Engineer: The target is a DUF3387 domain-containing protein: TLGSAPIKWKPTTHRTSGPNEGGGSAGLERPRLDALTPAWMEEAAAPSKAELAIEGLRTDLLKEATRVTGGNEIRRAQFSERINAVMAKYTNQQLTAAEVIAELVEMAKEVVAEADRGRRFTPPLHDDELMFYDVVAQNEAALDVMGDDVLAQIARDLVATMRRDIKTDWTVREDVKAKLRASIKRLLRKYGYPPDQQPEAIVEVMRQMEAVAPRMAEGQ

The starting nanobody is: EVQLVESGGGLVQPGGSLRLSCAASGFTGSIRIMGWFRQAPGQEREFVALIDESGSYIDYSDSAKGRFTISRDNAKNTVYLQMNSLKPEDTGVYFCAASIIIFVRGGGRFKRYWGQGTQVTVSS

The predicted pose of the binder on its target:
Amino acid sequence: TLGSAPIKWKPTTHRTSGPNEGGGSAGLERPRLDALTPAWMEEAAAPSKAELAIEGLRTDLLKEATRVTGGNEIRRAQFSERINAVMAKYTNQQLTAAEVIAELVEMAKEVVAEADRGRRFTPPLHDDELMFYDVVAQNEAALDVMGDDVLAQIARDLVATMRRDIKTDWTVREDVKAKLRASIKRLLRKYGYPPDQQPEAIVEVMRQMEAVAPRMAEGQ
Amino acid sequence: EVQLVESGGGLVQPGGSLRLSCAASGFTGSIRIMGWFRQAPGQEREFVALIDESGSYIDYSDSAKGRFTISRDNAKNTVYLQMNSLKPEDTGVYFCAASIIIFVRGGGRFKRYWGQGTQVTVSS
């Protein structure tokens, strides 16, 4: 059942039914992601329960991470890649079942806290602003040079730029896309964003704007 | 082991064309962004072009726009730069860049890798 593709964990041990059927006494009840206790972790790691517990955690994490990240494509990709990496190590026998469960439980804490991540900033970052913070803060050089406060302000200004400049059908209108790109570039230069990182940041910001634009048109 | 290997550089007269290639190997996931930077002697490395994995998001420097075309072949993990209407100012070492998301505790980071570069010389 070993595999090492980017998005792959699976294949021959997917056992959502079968020999573990026996009513509630045969399975470990799967708690909510915010209720994973050390006692549950110890029981889940037992050889008779571990495979089902790990699959349940993986599934619940992927589902909840998708829900809480919403249109934040970068953040969803981070969670997805991290989950895949842990599962690959499990499949390759580099981690024990207990170690995998511990890693997944740590991720669950981050997923549960995702809705509140913006509150650590002053003023707090709204979800739309946080999406752009994640894009611009993900470059190590930018984070080291500028710090969280400046990057948070860039994110706020990006949302303001998007709301001002987004038009109906902007993704197919080259004049609107060109104006947005220029505005993003001017903003990054204004704050001193590292010049060698600016082209990549512009591309990623444009991708994030496209990902969130349908939601903003519907529910502003 | 991650490697980026550029090819296609050379000596060309003003107005000529060159096509650069960069093959990526050793990456374990999809390469999110690939691109080209260049460096003239005594100057800092400067951006030329970037392309994302879908091919939908492309960016060019002002000096490249209209003359250079970036493309990529994801099946070969290879990015190309078609350079037309070359000028002496385009002379320099052209470096391939590739960025992936790496995951660390608490989230991911972009990590950019560089090739060793290929020389482009435009002289009359």
């Amino acid at each position: 059942t070993l595999g090492s593709a980017p998005i792959k964990w699976k294949p021959t041990t997917h056992r959502t039914s079968g020999p573990n059927e026996g009513g509630g006494s045969a399975g470990l009840e799967r708690p909510r992601l915010d209720a994973l206790t050390p006692a549950w972790m110890e029981e889940a790691a037992a050889p008779s329960k571990a495979e089902l517990a790990i699959e349940g955690l993986r599934t619940d994490l992927l589902k909840e991470a998708t829900r809480v990240t919403g249109g934040n494509e970068i953040r969803r990709a981070q969670f997805s890649e991290r989950i895949n990496a842990v599962m690959a190590k499990y499949t390759n026998q580099q981690l024990t079942a207990a170690e995998v469960i511990a890693e997944l439980v740590e991720m669950a804490k981050e997923v549960v806290a995702e809705a509140d991540r913006g509150r650590r900033f002053t003023p707090p970052l709204h979800d739309d602003e946080l999406m752009f913070y994640d894009v611009v803060a993900q470059n190590e050089a930018a984070l080291d040079v500028m710090g969280d406060d400046v990057l948070a302000q860039i994110a706020r200004d990006l949302v303001a730029t998007m709301r001002r400049d987004i038009k109906t059908d902007w993704t197919v209108r080259e004049d609107v896309k060109a104006k947005l790109r220029a505005s993003i570039k001017r903003l990054l230069r204004k704050y001193g964003y590292p010049p060698d990182q600016q082209p990549e940041a512009i591309v990623e910001v444009m991708r994030q704007m496209e990902a969130v634009a349908p939601r903003m048109a519907e529910g502003q | 082991e991650v490697q980026l290997v550029e090819s296609g550089g050379g000596l060309v007269q003003p107005g000529g064309s060159l096509r650069l290639s960069c093959a990526a190997s050793g990456f374990t996931g999809s390469i999110r962004i690939m691109g080209w930077f260049r460096q003239a002697p005594g100057q800092e490395r400067e951006f030329v072009a970037l392309i994302d994995e879908s091919g939908s998001y492309i960016d060019y420097s002002d000096s490249a726009k209209g003359r250079f075309t970036i493309s990529r072949d994801n099946a070969k993990n290879t990015v190309y730069l078609q350079m037309n209407s070359l000028k002496p100012e385009d002379t320099g070492v052209y470096f391939c860049a590739a960025s992936i998301i790496i995951f660390v505790r608490g989230g991911g980071r972009f990590k950019r890798y560089w090739g060793q570069g290929t020389q482009v010389t435009v002289s009359s």

Every structure and binding outcome here is computed, and none is measured.

Binder G108, in CDR3, only grazes target Q78 and Q138. Would you expect G108H to destabilise the complex?

Analyst: Yes, it is predicted to be far less stable. Histidine contacts target I74 and D134 and hydrogen-bonds to both glutamines, while binder F110 loses target I74. The ring may crowd the loop despite its new bonds. The starting nanobody remains the working design until a variant improves on it.

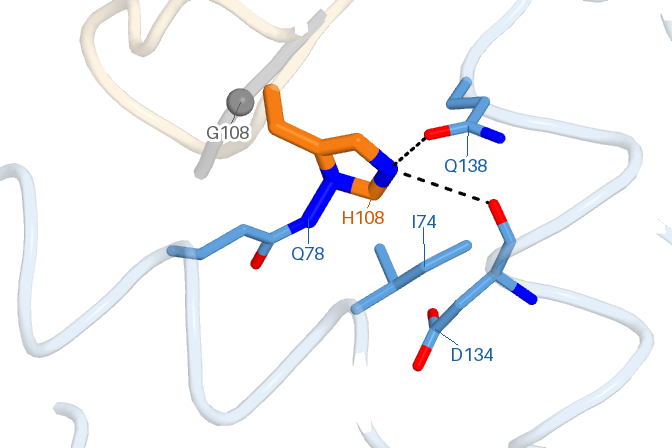
G108H beside target I74, Q78, D134 and Q138, with the old side chain gray, the new one orange and target residues blue. Each close-up shows one of several predicted models, with close polar atoms joined by dashes; the discussion ignores those that don't recur across predictions.

Engineer: In CDR3, F103 rests against target E81, R82 and A85, and F110 against target I74, Q138, E200 and E204. Does F103Y/F110R outperform the working design?

Analyst: It does in the predictions, and both replacements are kept. Y103 lies against target A77, Q78 and E81. R110 retains a backbone hydrogen bond to target Q138 and adds a salt bridge to E200. A positive charge plausibly suits this acidic patch, though neither replacement is tested alone.

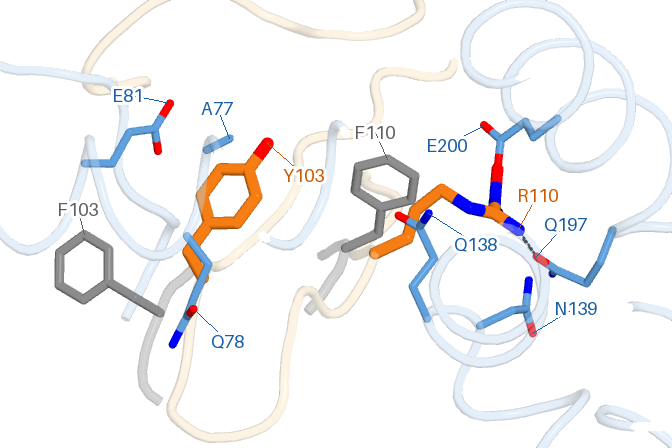
F103Y/F110R with target A77, Q78, E81, Q138 and E200.

Engineer: Binder I100, in CDR3, has no lasting contact, while Y103 meets target A77, Q78 and E81. Would I100T/Y103F mature affinity?

Analyst: No, predicted affinity stays about flat, so neither is kept. T100 also finds no partner, and F103 meets target Q78, E81 and R82. The tyrosine hydroxyl appears dispensable.

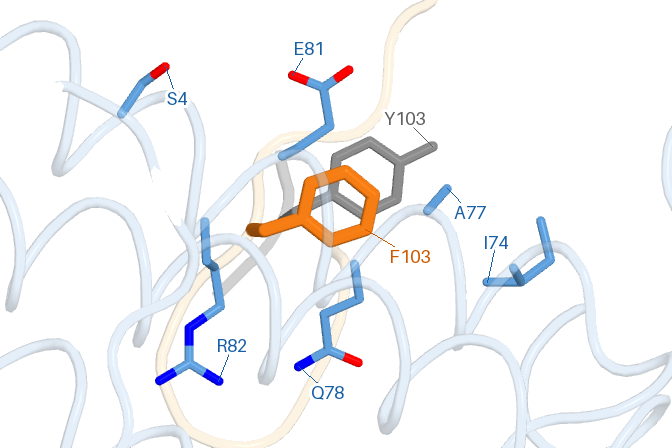
Y103F with target A77, Q78, E81 and R82.

Engineer: I58 in CDR2 brushes target R181, and G107 in CDR3 brushes target R75. How does I58E/G107D fare?

Analyst: Far worse, as modelled. Neither acid finds a steady partner, and the binder shifts, losing the salt bridges from its R32 to target E73 and its D52 to target R207. A nearby arginine does not guarantee pairing, and either replacement could be responsible.

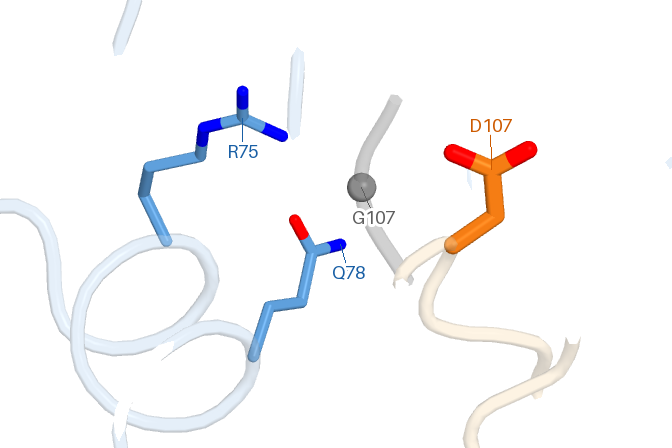
G107D with target R75 and Q78.

Engineer: R105 in CDR3 forms a salt bridge with target E110. How would binding shift with R105T?

Analyst: It is expected to change little, so R105 stays. Threonine loses that bridge and only skims target R82, while binder R32 loses target E73. Neither bridge seems essential.

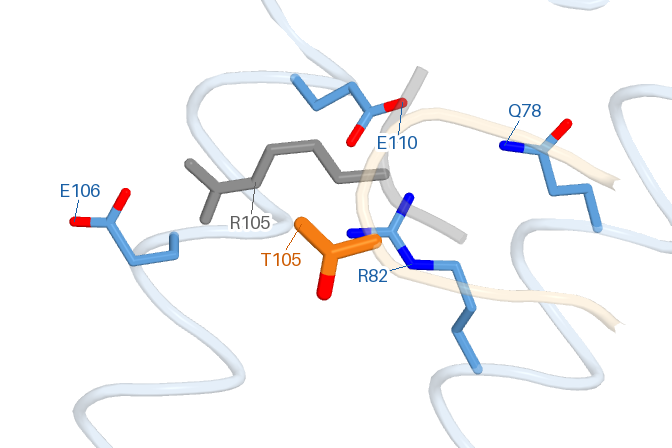
R105T with target Q78, R82, E106 and E110.

Engineer: R32 in CDR1 pairs with target E73 and E204, but sits near the like charge of target R207. Would R32Y destabilise the complex?

Analyst: Yes, the modelled complex is less stable. The binder shifts, and tyrosine makes only slight contact with target R207. Since losing E73 was tolerated before, the E204 bridge is probably the costlier loss.

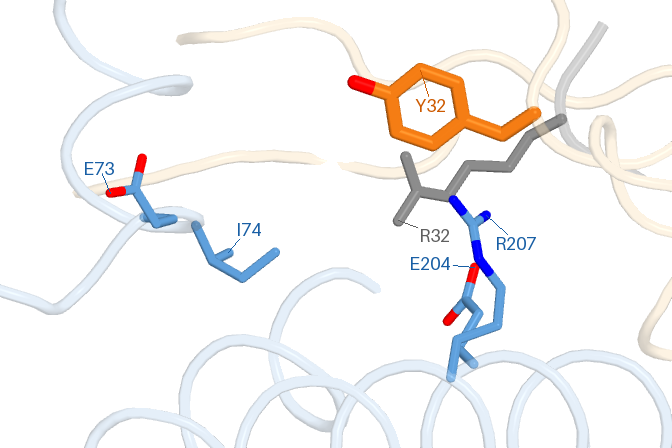
R32Y with target E73, I74, E204 and R207.

Engineer: Binder I100 has no steady partner, and G108 grazes target I74 and Q138. Is it fair to say I100W/G108L outperforms the working design?

Analyst: No, it is predicted to underperform by a wide margin. W100 makes no lasting contact. L108 reaches target I74, but binder R32, Y103 and R110 lose contacts with target E73, E81 and Q138, respectively. Bulk at either position may distort CDR3.

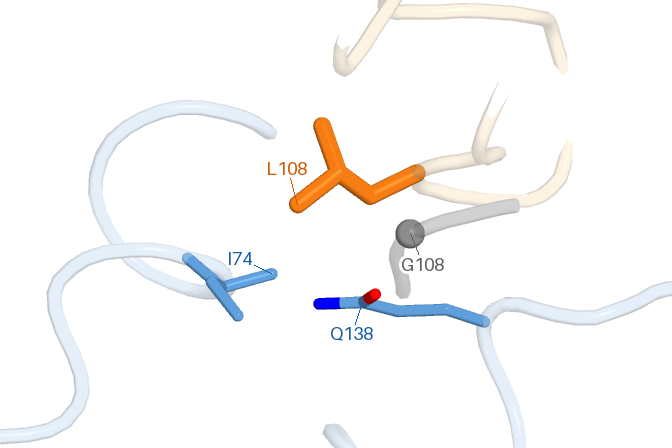
G108L with target I74 and Q138.

Engineer: Starting from the same unengaged I100 and lightly touching G108, would I100A/G108L count as affinity-maturing?

Analyst: No, it erodes predicted affinity. A100 stays unengaged and L108 leans on target Q78. Binder Y103 trades target A77 for R82, and binder R109 loses target E140. Leucine is common to both setbacks, which suggests limited room at 108, although position 100 may contribute.

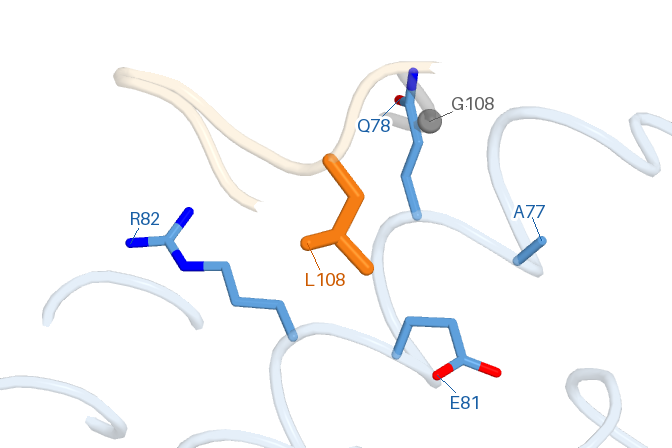
G108L with target A77, Q78, E81 and R82, the old binder laid onto the new pose.

Engineer: Binder Y103 lies along target A77, Q78 and E81. How does Y103R fare?

Analyst: Much worse, by prediction. Arginine touches target Q78 and bridges to E110, but leaves A77 and E81 and approaches the positive R82. Repulsion and lost ring packing probably outweigh the new bridge.

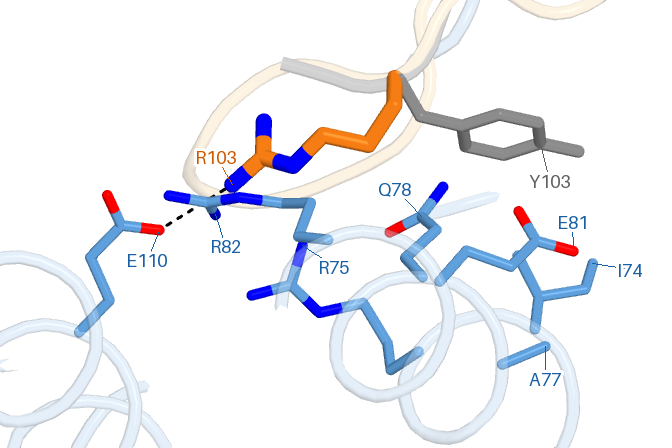
Y103R with target A77, Q78, E81, R82 and E110.

Engineer: T28 in CDR1 has no regular contact, and S99 in CDR3 hydrogen-bonds to target E200. How would binding shift with T28Y/S99K?

Analyst: It is predicted to weaken sharply. The binder has no reliable placement, so contacts cannot explain the loss or assign it to either replacement.

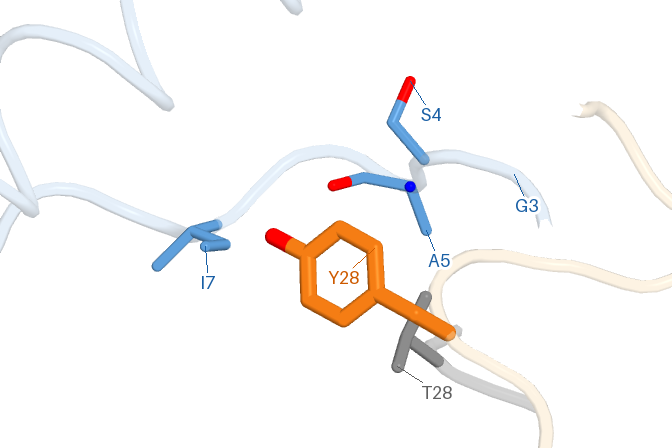
T28Y with target G3, S4, A5 and I7, the variant laid onto the earlier design's pose.

Engineer: Would S99R alone, replacing the serine bonded to target E200, destabilise the complex?

Analyst: Yes, severely, according to the prediction, and again no dependable pose emerges. The charge looks complementary, but this position may only have room for a short side chain.

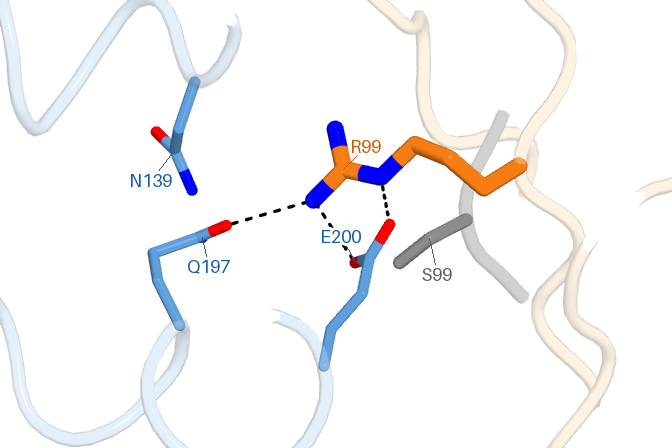
S99R with target N139, Q197 and E200.

Engineer: Y57 in CDR2 contacts target K177, M206, R207 and E210, hydrogen-bonding to the last, and binder G108 grazes target I74 and Q138. Does Y57L/G108A outperform the working design?

Analyst: Yes, it is predicted to bind better, and both carry forward. L57 keeps target M206, R207 and E210 without the hydrogen bond, while A108 lightly touches target I74, Q78, A137 and Q138. Binder L50 gains target V203, the I58 backbone bonds to target R181, and binder R32 loses target E73 but settles against R207. Leucine may seat CDR2 more snugly, or alanine may steady CDR3 without crowding it.

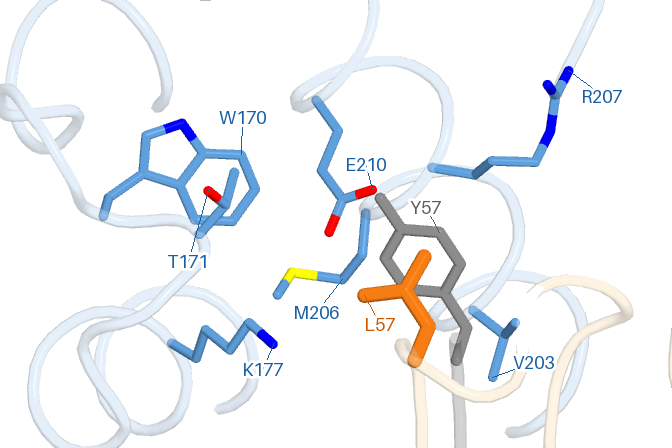
Y57L with target K177, V203, M206, R207 and E210.

Engineer: Binder R32 now pairs with target E204 and leans on R207, and binder Y103 still meets target A77, Q78 and E81. Would R32Y/Y103F mature affinity?

Analyst: No, computed affinity falls steeply. Y32 touches the same two residues but cannot form the salt bridge, and F103 trades target A77 for R82. Binder V104 and R110 each lose a hydrogen bond, to target Q78 and Q138. Earlier variants make R32Y the likelier cause.

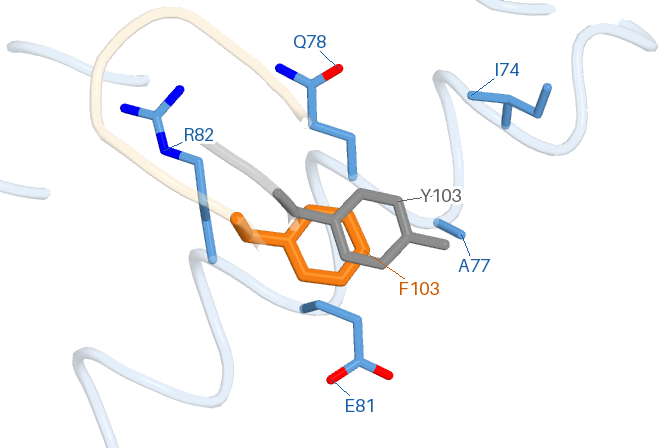
Y103F with target I74, A77, Q78, E81 and R82.

Engineer: From those same contacts at binder R32 and Y103, how does R32Y/Y103L fare?

Analyst: It is predicted to fare far worse, with no trustworthy pose to read contacts from. Removing both the charge at 32 and the ring at 103 may loosen two anchors at once.

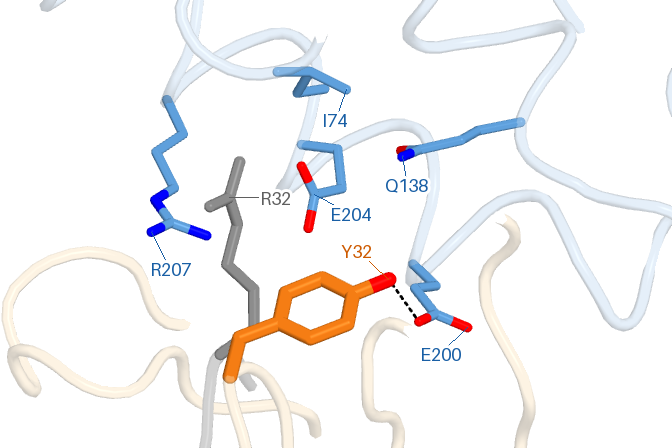
R32Y with target E200, E204 and R207.

Engineer: Binder L57 sits against target M206, R207 and E210, and the backbone of V104 in CDR3 bonds to target Q78. How would binding shift with L57Y/V104R?

Analyst: Hardly at all, as modelled, so neither is adopted. Y57 regains its hydrogen bond to target E210 and R104 adds a bridge to target E140, but binder D59 loses its bridge to target R181. Gains and losses may cancel.

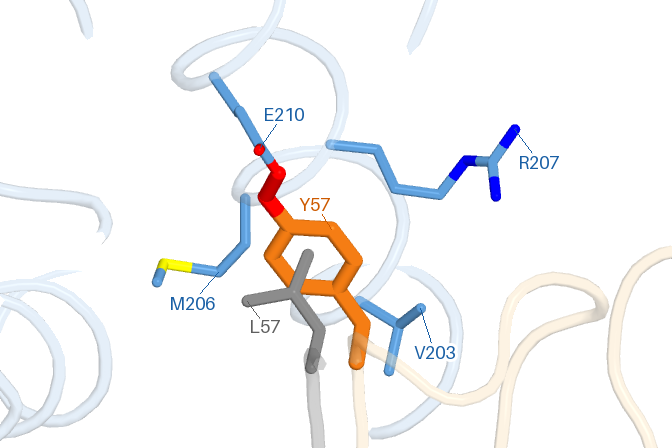
L57Y with target V203, M206, R207 and E210.

Engineer: Binder V104 holds target Q78 through its backbone. Would you expect V104S to destabilise the complex?

Analyst: No, the complex is predicted to be more stable, and serine joins the working design. The backbone bond persists and nothing new appears, so contacts do not explain the gain. A small polar residue may simply suit the loop.

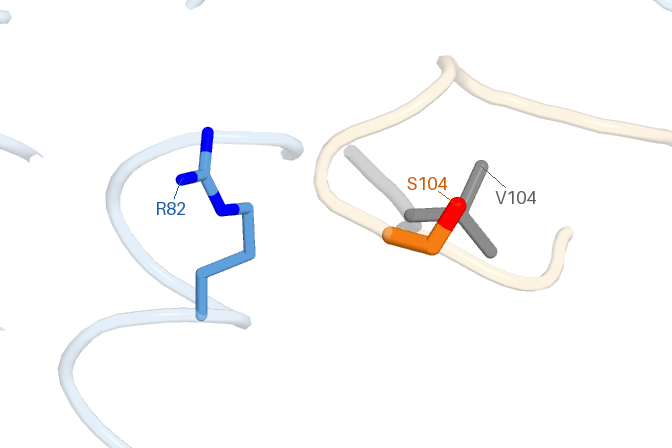
V104S with target R82.

Engineer: Binder Y103 meets target A77, Q78 and E81. Binder R105 bonds to target Q78 through its backbone, lies against R82 and pairs with E110. Does Y103V/R105D outperform the working design?

Analyst: No, its predicted binding is weaker. V103 touches target Q78, E81 and R82, while D105 has no stable contact. Valine offers less surface than a ring, and target E110 may repel aspartate, but the effects cannot be separated.

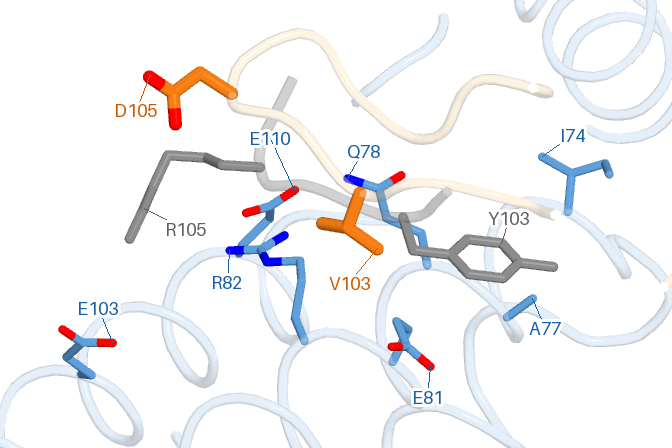
Y103V/R105D with target A77, Q78, E81, R82 and E110.

Engineer: Which design comes out best overall?

Analyst: The one carrying Y57L/F103Y/V104S/G108A/F110R, predicted to bind far better than the start, with a confidently modelled interface: EVQLVESGGGLVQPGGSLRLSCAASGFTGSIRIMGWFRQAPGQEREFVALIDESGSLIDYSDSAKGRFTISRDNAKNTVYLQMNSLKPEDTGVYFCAASIIIYSRGGARRKRYWGQGTQVTVSS

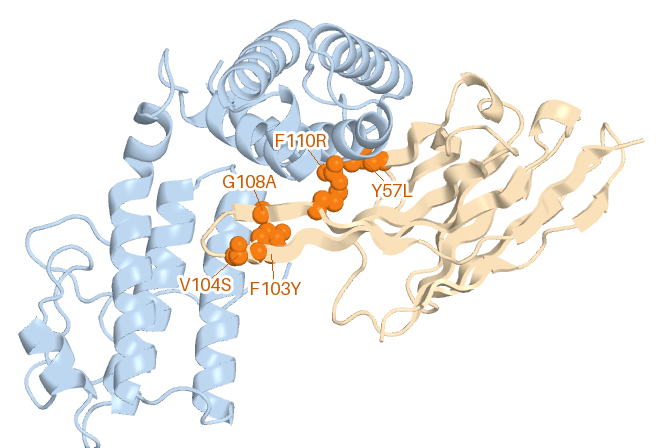
The final complex, with the target pale blue, the binder pale orange and side chains that differ from the start as orange spheres.

Engineer: What does this target want from a binder?

Analyst: The predictions favour arginines facing its acidic helix: binder R32 on target E204, R110 on target E200, and R112 on target D196 and E200. Hydrophobic binder residues I33, F47, L50 and L57 cover the stretch from target P199 to E210. Binder D52 and E53 pair with target R207, and D59 with target R181. Several of these are never varied, so their roles rest on modelled contacts alone.

In CDR3, the predictions favour an aromatic ring at 103 against target Q78 and E81, serine at 99 and 104, and alanine or glycine at 108. They disfavour long basic side chains at 99, tyrosine at 32, arginine at 103, bulk at 108, and acids introduced together at 58 and 107.